The target is a BC1872 family protein from Paenibacillus, possibly a single domain of it. The site is mostly a surface of β-strands, offering the hydrophobic I70, I72 and F73 only as named in the sequence below.

Target sequence: MTPEQLLALEPGRELNRLVALKVMGYEQSRFQVGYVRKGAYATYPKHYSSDISAAWEVVERFPIVNLSRIEIFEGNYHHAVEIYADSETNEPSMVEAHTAPEAICKAALLAVMDKEE

Starting nanobody (VHH): QVQLVESGGGLVQAGGSLRLSCAASESLSSISAIGWFRQAPGPEREFVATIRLSSGLTYYRNSVKGRFTISRDNAKNTVYLQMNNMKPEDTAVYYCAAVVNSRYISEYSYDYWGQGTQVTVSS

Predicted starting complex, target first:
């Protein structure tokens, strides 16, 4: 998956699954379609890309996260998230989105993709 | 100092379409956002649409969502506002404006303004 393909994903099931597998330390379940697992425990991925409480768990996986939220007009918001993969990272992964959970998820996934390479 | 020049305004029948252009004096890569505002006689100037030039994210006033589309052509340093299914309520002077000195966009960050182009929608 390229960064462009990742950034094109909508909030929802696939983005949540990727966050669970790539950021939150879950494994793909071979026995329950759509489930992820940690050891013997299997569950559906949390709604990381739409629920801010779930997204905050993603934030907590990284040592440095910057988030800005600016109202453009009448309940429309600009969200920008920068995530540093570790304390030695000089250039963060940065994503802009209409919602904070989406920006958090995508920035986190970009950060771990850069580190894996 | 960014200079902005609007064009494409004019008279259109209700239900018709127009495309406005906003040509920038600088590369779009040096501009944080370009947006469109409009002012009819009497009312305050109102936000219409903006594009964040680093990301391509777009934002629209609710009354124009689905009818108006903001886009860009980096090679021509130009931002467009495609206005479809136009209504008499869309009649106004349209201004483009740029955010340059802020990493973040808000309605208060637009420091550079064009001269405006008249759009008139007749019944």
């Amino acid at each position: 998956m390229t960064p462009e393909q990742l950034l094109a994903l909508e909030p929802g099931r696939e983005l949540n699954r990727l966050v669970a597998l790539k950021v939150m330390g879950y494994e793909q379940s071979r026995f329950q379609v759509g489930y992820v697992r940690k050891g013997a425990y299997a569950t559906y991925p949390k709604h990381y890309s739409s629920d801010i409480s779930a997204a905050w768990e993603v934030v907590e996986r990284f040592p440095i996260v910057n988030l800005s939220r600016i109202e453009i007009f009448e309940g429309n918001y600009h969200h920008a998230v920068e995530i540093y993969a570790d304390s030695e990272t000089n250039e963060p992964s940065m994503v802009e989105a209409h919602t904070a959970p989406e920006a958090i998820c995508k920035a986190a996934l970009l950060a771990v993709m850069d580190k894996e390479e | 100092q960014v200079q902005l020049v609007e064009s494409g305004g004019g008279l259109v029948q209700a239900g018709g379409s127009l495309r406005l252009s906003c040509a920038a004096s600088e590369s779009l890569s040096s501009i944080s956002a370009i947006g469109w505002f409009r002012q009819a006689p009497g009312p305050e100037r109102e936000f219409v649409a903006t594009i964040r030039l680093s990301s391509g994210l777009t934002y629209y006033r609710n009354s124009v969502k689905g009818r108006f589309t903001i886009s860009r052509d980096n090679a021509k340093n130009t931002v467009y506002l495609q206005m479809n299914n136009m209504k008499p309520e869309d009649t106004a002077v349209y201004y483009c404006a740029a955010v340059v000195n802020s990493r973040y966009i808000s309605e208060y960050s637009y420091d550079y303004w064009g001269q405006g182009t008249q759009v008139t929608v007749s019944s």

Residues are numbered sequentially along each chain, not by an antibody scheme. All structures and binding changes here are computed, and none is measured in the lab.

The target's strands also present H78 and the acidic E82 and E96, with E74, M94 and H98 in loops. At the start, the binder's CDR2 gathers around target E96, H78 and H98, its framework meets F73 and E74, and its CDR3 reaches I70, I72 and E82.

## Round 1: Y59M

Introduced into the binder's CDR2, Y59M gives a lower predicted affinity. The tyrosine lies against target I72, H78 and H98 and hydrogen-bonds to H78. The variant cannot be placed reliably, so the missing ring and hydroxyl are only a plausible explanation in this background. The starting design remains the running best.

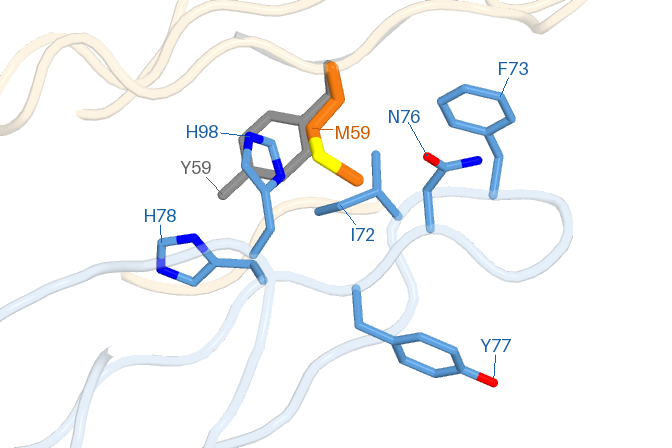
Y59M, laid onto the earlier pose near target I72, H78 and H98, with the old side chain gray, the new one orange and target residues blue. Here and below, any dashes link polar atoms that lie close in one sampled model; some don't hold up in repeat predictions, and the text doesn't count them.

## Round 2: R52L, N101S, S106T

When R52L, N101S and S106T are modeled together, the complex is about as stable as before. In CDR2, position 52 trades a salt bridge with target E96 for contact with H78. In CDR3, position 101 has no lasting contact either way, T106 only grazes target I70, and I105 loses its packing against target I72 and H78. None of the mutations is kept.

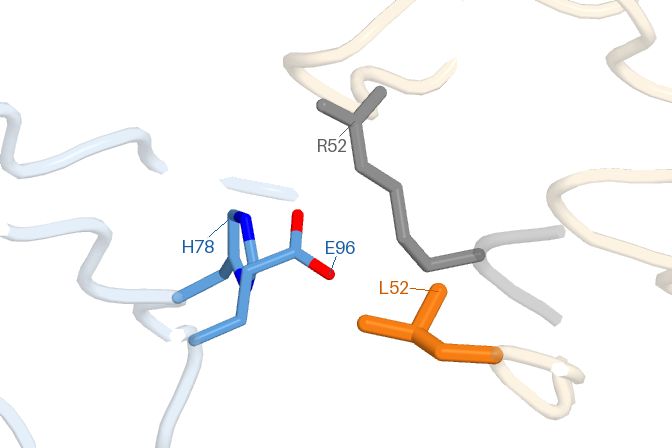
R52L with target H78 and E96.

## Round 3: S106P

In the predictions, S106P appears neutral for binding. The serine only brushes target I70 and I72, while proline settles against I70. Binder R52 and Y104 lose packing against target E96 and S68, respectively, which may cancel the gain. The running best is unchanged.

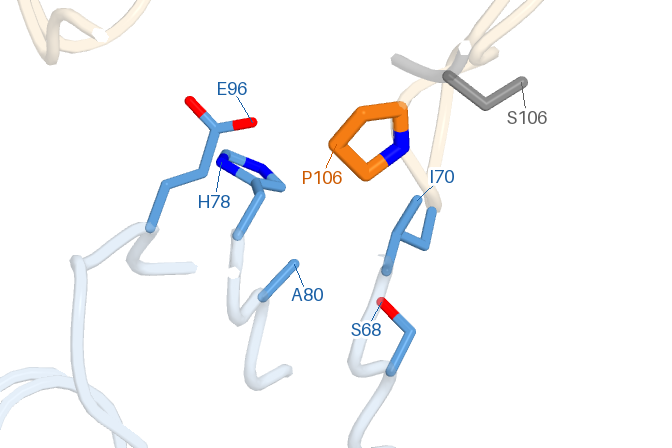
S106P near target I70, with the old binder laid onto the new pose.

## Round 4: R52L

Introduced alone, R52L leaves the predicted affinity about the same. Leucine gives up the salt bridge and only skims target H78 and E96. Binder Y104 gains target A80, but S54 loses its hydrogen bond to target E96 and I105 again loses packing. The arginine's charge seems dispensable, though leucine offers no advantage and is not kept.

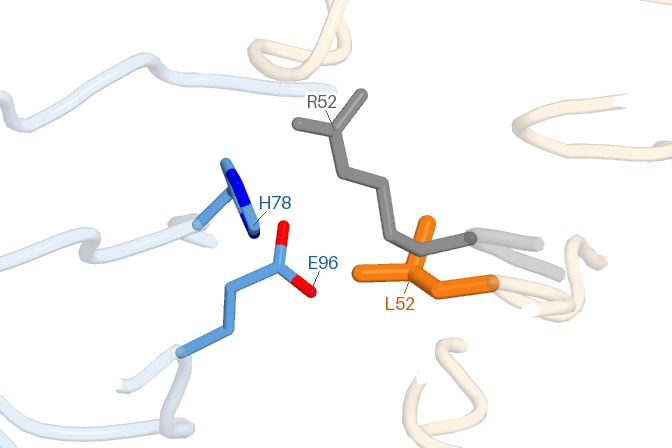
R52L on its own, beside target H78 and E96.

## Round 5: R52G, Y59P, Y104P

When R52G, Y59P and Y104P are modeled, the complex is destabilized, and no dependable pose emerges. Together they remove side chains that meet target E96, the I72/H78/H98 patch, and S68 and I70. Glycine and proline may also disturb the backbone, but no single cause can be identified. The starting design stays.

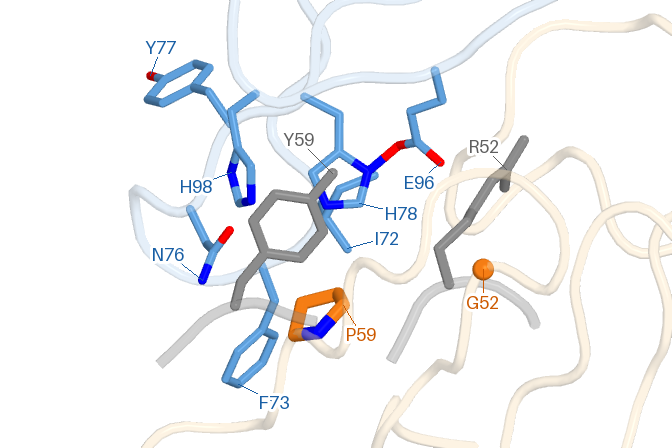
Y59P and R52G with target I72, H78, E96 and H98.

## Round 6: R52F

In the predictions, R52F appears to boost binding greatly. Instead of pairing with target E96, position 52 now rests against I72 and H78. A broad, rigid ring probably covers this patch better than leucine does.

The pose shifts as well. Binder L57 gains target H78, Y59 hydrogen-bonds to target H98, and Y108 reaches target I70. Among the losses are the hydrogen bond from binder S54 to target E96 and the salt bridge from binder R103 to target E82. The R52F design becomes the running best.

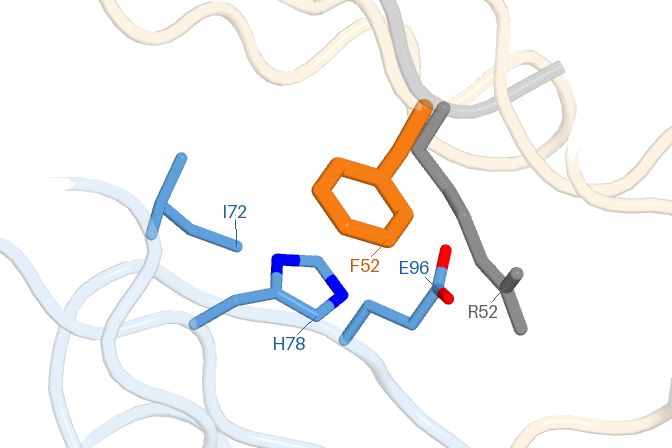
R52F with target I72, H78 and E96.

## Round 7: S55N, Y59F, Y108M

Introduced together, S55N, Y59F and Y108M give a much lower predicted affinity. In the running best, S55 hydrogen-bonds to target E96, Y59 hydrogen-bonds to target H78 and H98, and Y108 covers target I70 and I72. The variant's placement is uncertain, and any of these changes could be responsible. All are dropped.

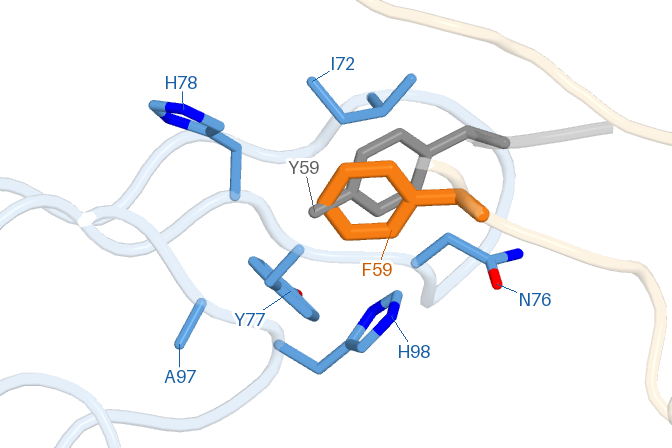
Y59F near target I72, Y77, H78 and H98.

## Round 8: L57S, T58S, Y59F

When L57S, T58S and Y59F are modeled, the complex is strongly destabilized and has no trustworthy pose. Binder L57 normally spans target H78, E96, A97 and H98, a surface serine is probably too small to cover, while T58 makes only glancing contact with target H98. Y59F recurs from round 7 but is not isolated in either round. The R52F design stays.

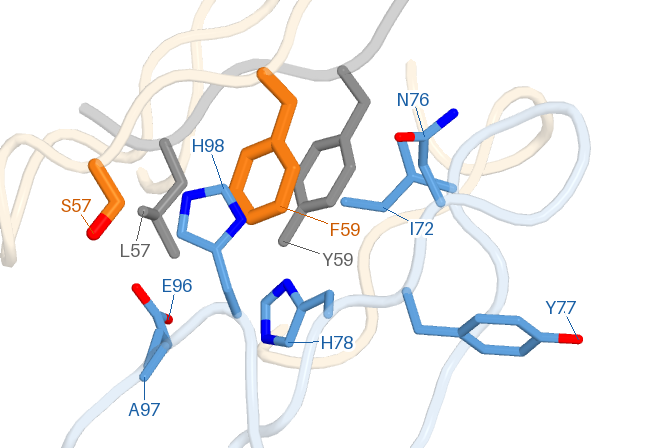
Y59F and L57S with target I72, H78, E96, A97 and H98.

## Round 9: L57M

In the predictions, L57M appears to compromise binding. Methionine touches the same target residues as leucine, H78, E96, A97 and H98, so the contacts do not explain the drop. Its greater flexibility may be a cost. Leucine is retained.

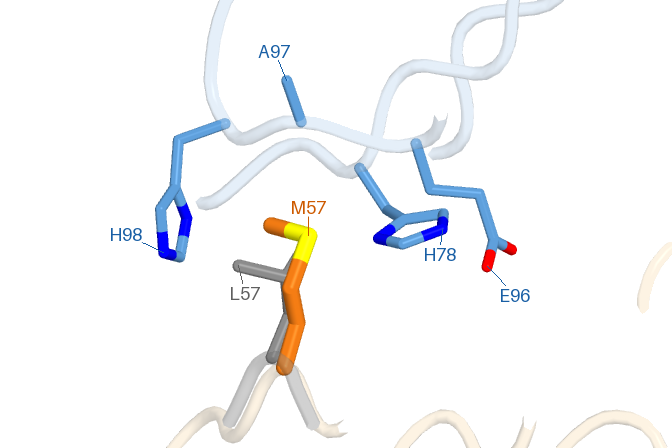
L57M with target H78, E96, A97 and H98.

## Round 10: Y59M

Introduced into the R52F design, Y59M gives a far lower predicted affinity. Here the tyrosine lies against target I72, Y77, H78 and H98 and hydrogen-bonds to the histidines. As in round 1, the variant cannot be placed reliably, suggesting that this arrangement leans on the tyrosine. The running best is unchanged.

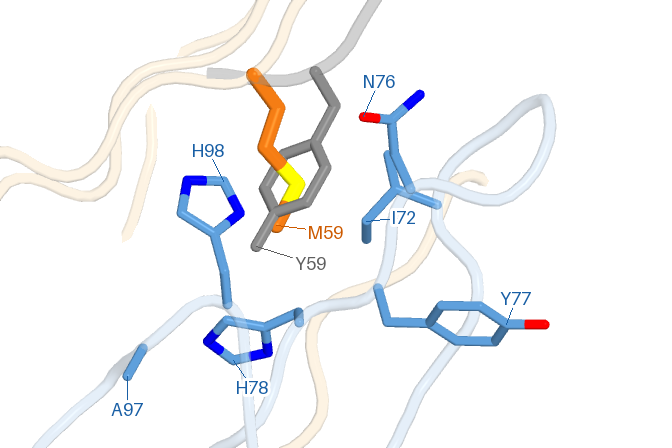
Y59M in the R52F design, near target I72, Y77, H78 and H98.

## Round 11: S54R, Y59M, S106D

When S54R, Y59M and S106D are modeled together, the complex is stabilized. Where serine hardly reaches target E96, R54 forms a salt bridge with it and also lies against M94. M59 keeps contact with target I72 and H78 without the tyrosine's hydrogen bonds. D106 lightly touches target I70, E71 and I72, where serine makes no lasting contact.

The pose shifts again. Binder F37 gains target F73, F52 gains target E96, and T58 forms a backbone hydrogen bond to target H98. Binder F47, R61 and Y108 lose packing against target I72, F73 and I70, respectively. Methionine, unfavorable alone, may suit this new pose, though no one mutation can take the credit. All three enter the running best.

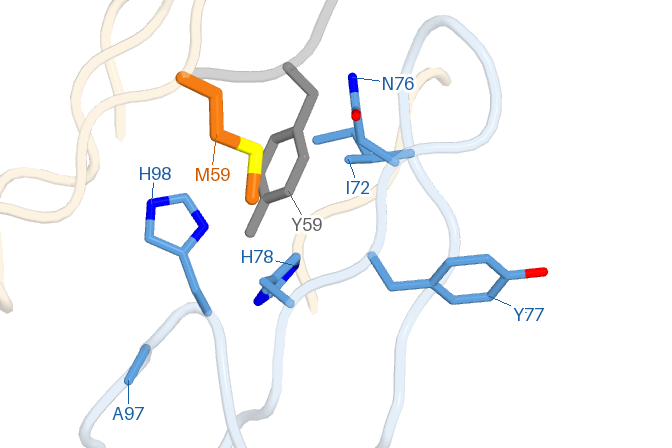
Y59M, made alongside S54R and S106D, near target I72, H78 and H98.

## Round 12: R54S, M59Y, R103S

In the predictions, the combination of R54S, M59Y and R103S appears to compromise binding severely. The serines give up the salt bridges to target E96 and E82. Tyrosine recovers target Y77, H98 and the hydrogen bond to H78, but the pose moves and the new contacts of binder F37, F52 and T58 disappear. Lost charge pairing is a plausible contributor, although the effects cannot be separated. The round 11 design stays.

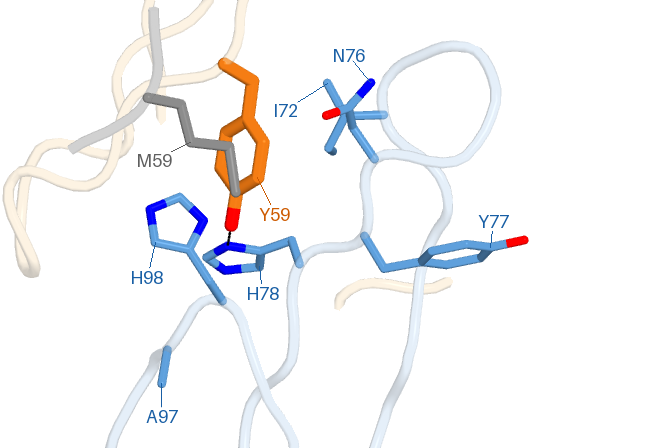
M59Y with target I72, Y77, H78 and H98.

## Round 13: R54K

Introduced alone, R54K gives a lower predicted affinity. Lysine keeps the charge but loses both the salt bridge to target E96 and the packing against M94, merely brushing target L7. Binder M59 gains target N76 and Y77 without making up the difference. Arginine's reach and flat guanidinium group seem to matter beyond charge alone, and it is retained.

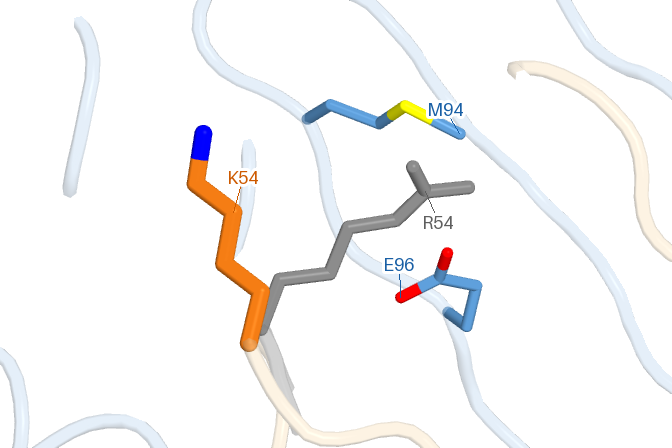
R54K with target M94 and E96.

## Round 14: E107K

When E107K is modeled in CDR3, the stability of the complex is essentially unaffected. Both residues lie against target F73, and K107 adds a backbone-to-backbone hydrogen bond with target I72. Binder M59 and Y110 also gain contacts, but framework R61 loses its salt bridge to target E74. These changes may offset each other, and the mutation is not kept.

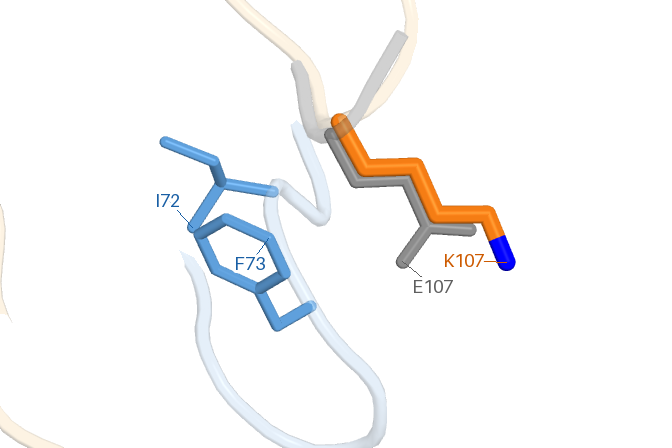
E107K with target I72 and F73.

## Round 15: L57F

In the predictions, L57F appears neutral for binding. Phenylalanine covers target H78, E96, A97 and H98 just as leucine does, while binder M59 exchanges target H78 for N76. There seems to be room for a ring but no reward for it, so leucine stays.

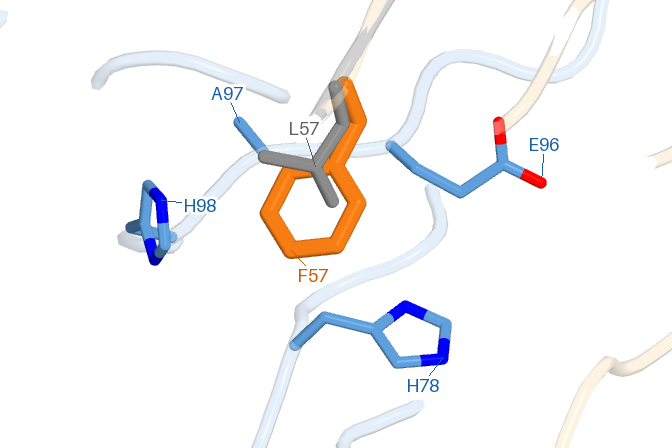
L57F with target H78, E96, A97 and H98.

## Round 16: L57Y

Introduced at the same position, L57Y gives a much lower predicted affinity and no reliable pose. Since phenylalanine is tolerated, the hydroxyl is the likely problem. It may crowd the surface around target H78 and H98 or be buried without a partner. The running best is unchanged.

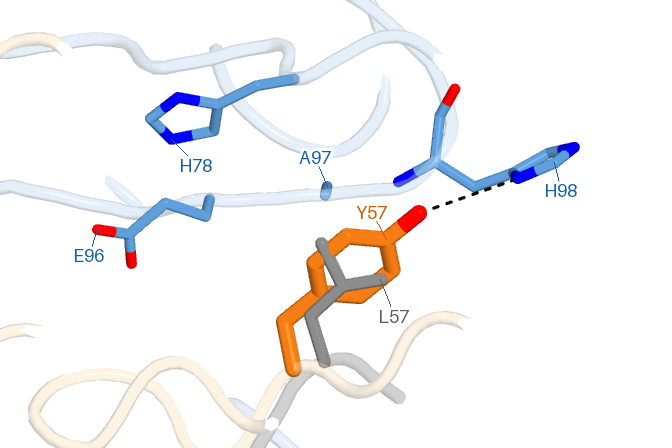
L57Y with target H78, E96, A97 and H98.

## Round 17: S55K, R103H, D106V

When S55K, R103H and D106V are modeled, the complex is strongly destabilized. They replace the serine that hydrogen-bonds to target E96, the arginine that pairs with target E82, and the aspartate bordering target I70 to I72. With the variant's placement uncertain, the loss cannot be assigned to any one of them. None is carried forward.

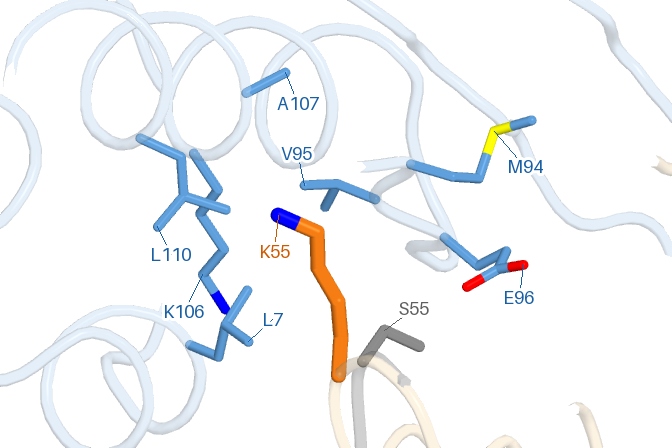
S55K, laid onto the earlier pose near target M94, V95 and E96.

## Round 18: D106Q

In the predictions, D106Q appears to compromise binding severely, leaving no dependable pose. The aspartate only grazes target I70, E71 and I72, so its contacts do not explain so large an effect. Its charge or short side chain may help shape CDR3 in this design, even though the starting design accepts serine or proline. Aspartate stays.

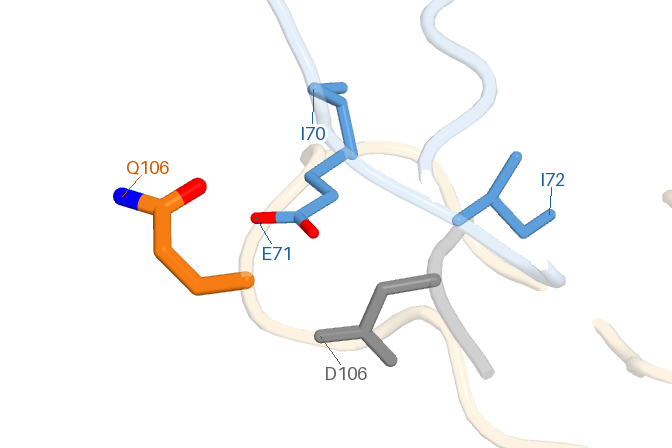
D106Q, laid onto the earlier pose near target I70, E71 and I72.

## What this target wants

The overall best is the round 11 design, carrying R52F, S54R, Y59M and S106D. It is predicted to bind far better than the start, with moderate confidence in the modeled interface.

Final sequence: QVQLVESGGGLVQAGGSLRLSCAASESLSSISAIGWFRQAPGPEREFVATIFLRSGLTMYRNSVKGRFTISRDNAKNTVYLQMNNMKPEDTAVYYCAAVVNSRYIDEYSYDYWGQGTQVTVSS

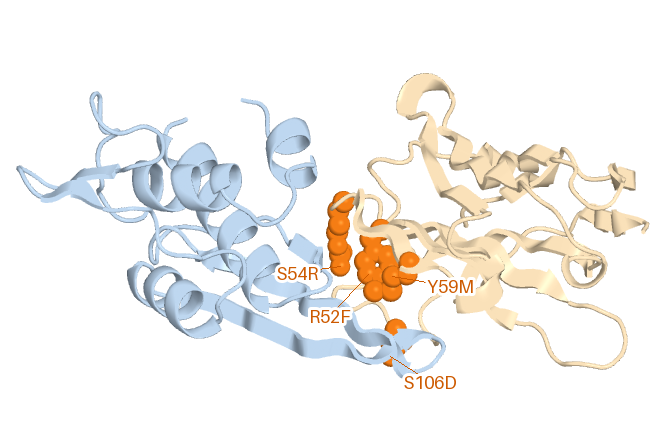
The final complex, with the target pale blue, the binder pale orange and side chains that differ from the start as orange spheres.

The predictions favor an interface led by CDR2: an aromatic ring at binder position 52 against target I72 and H78, arginine at 54 against target M94 and E96, and leucine or phenylalanine at 57 across target H78 and E96 to H98. At binder position 59, tyrosine is preferred in the earlier poses, and methionine is favored only in the company of R54 and D106.

Around this core, the modeled complex has binder F37, F47, E107 and Y110 against target F73, and Y104 against target S68 and I70. Binder S55, R61 and R103 pair with target E96, E74 and E82, respectively, though none is tested alone.

The predictions argue against lysine at binder position 54, methionine or tyrosine at 57, and glutamine in place of D106. They favor treating R54, M59 and D106 as a set, because a side chain's value here can depend on the mutations that accompany it.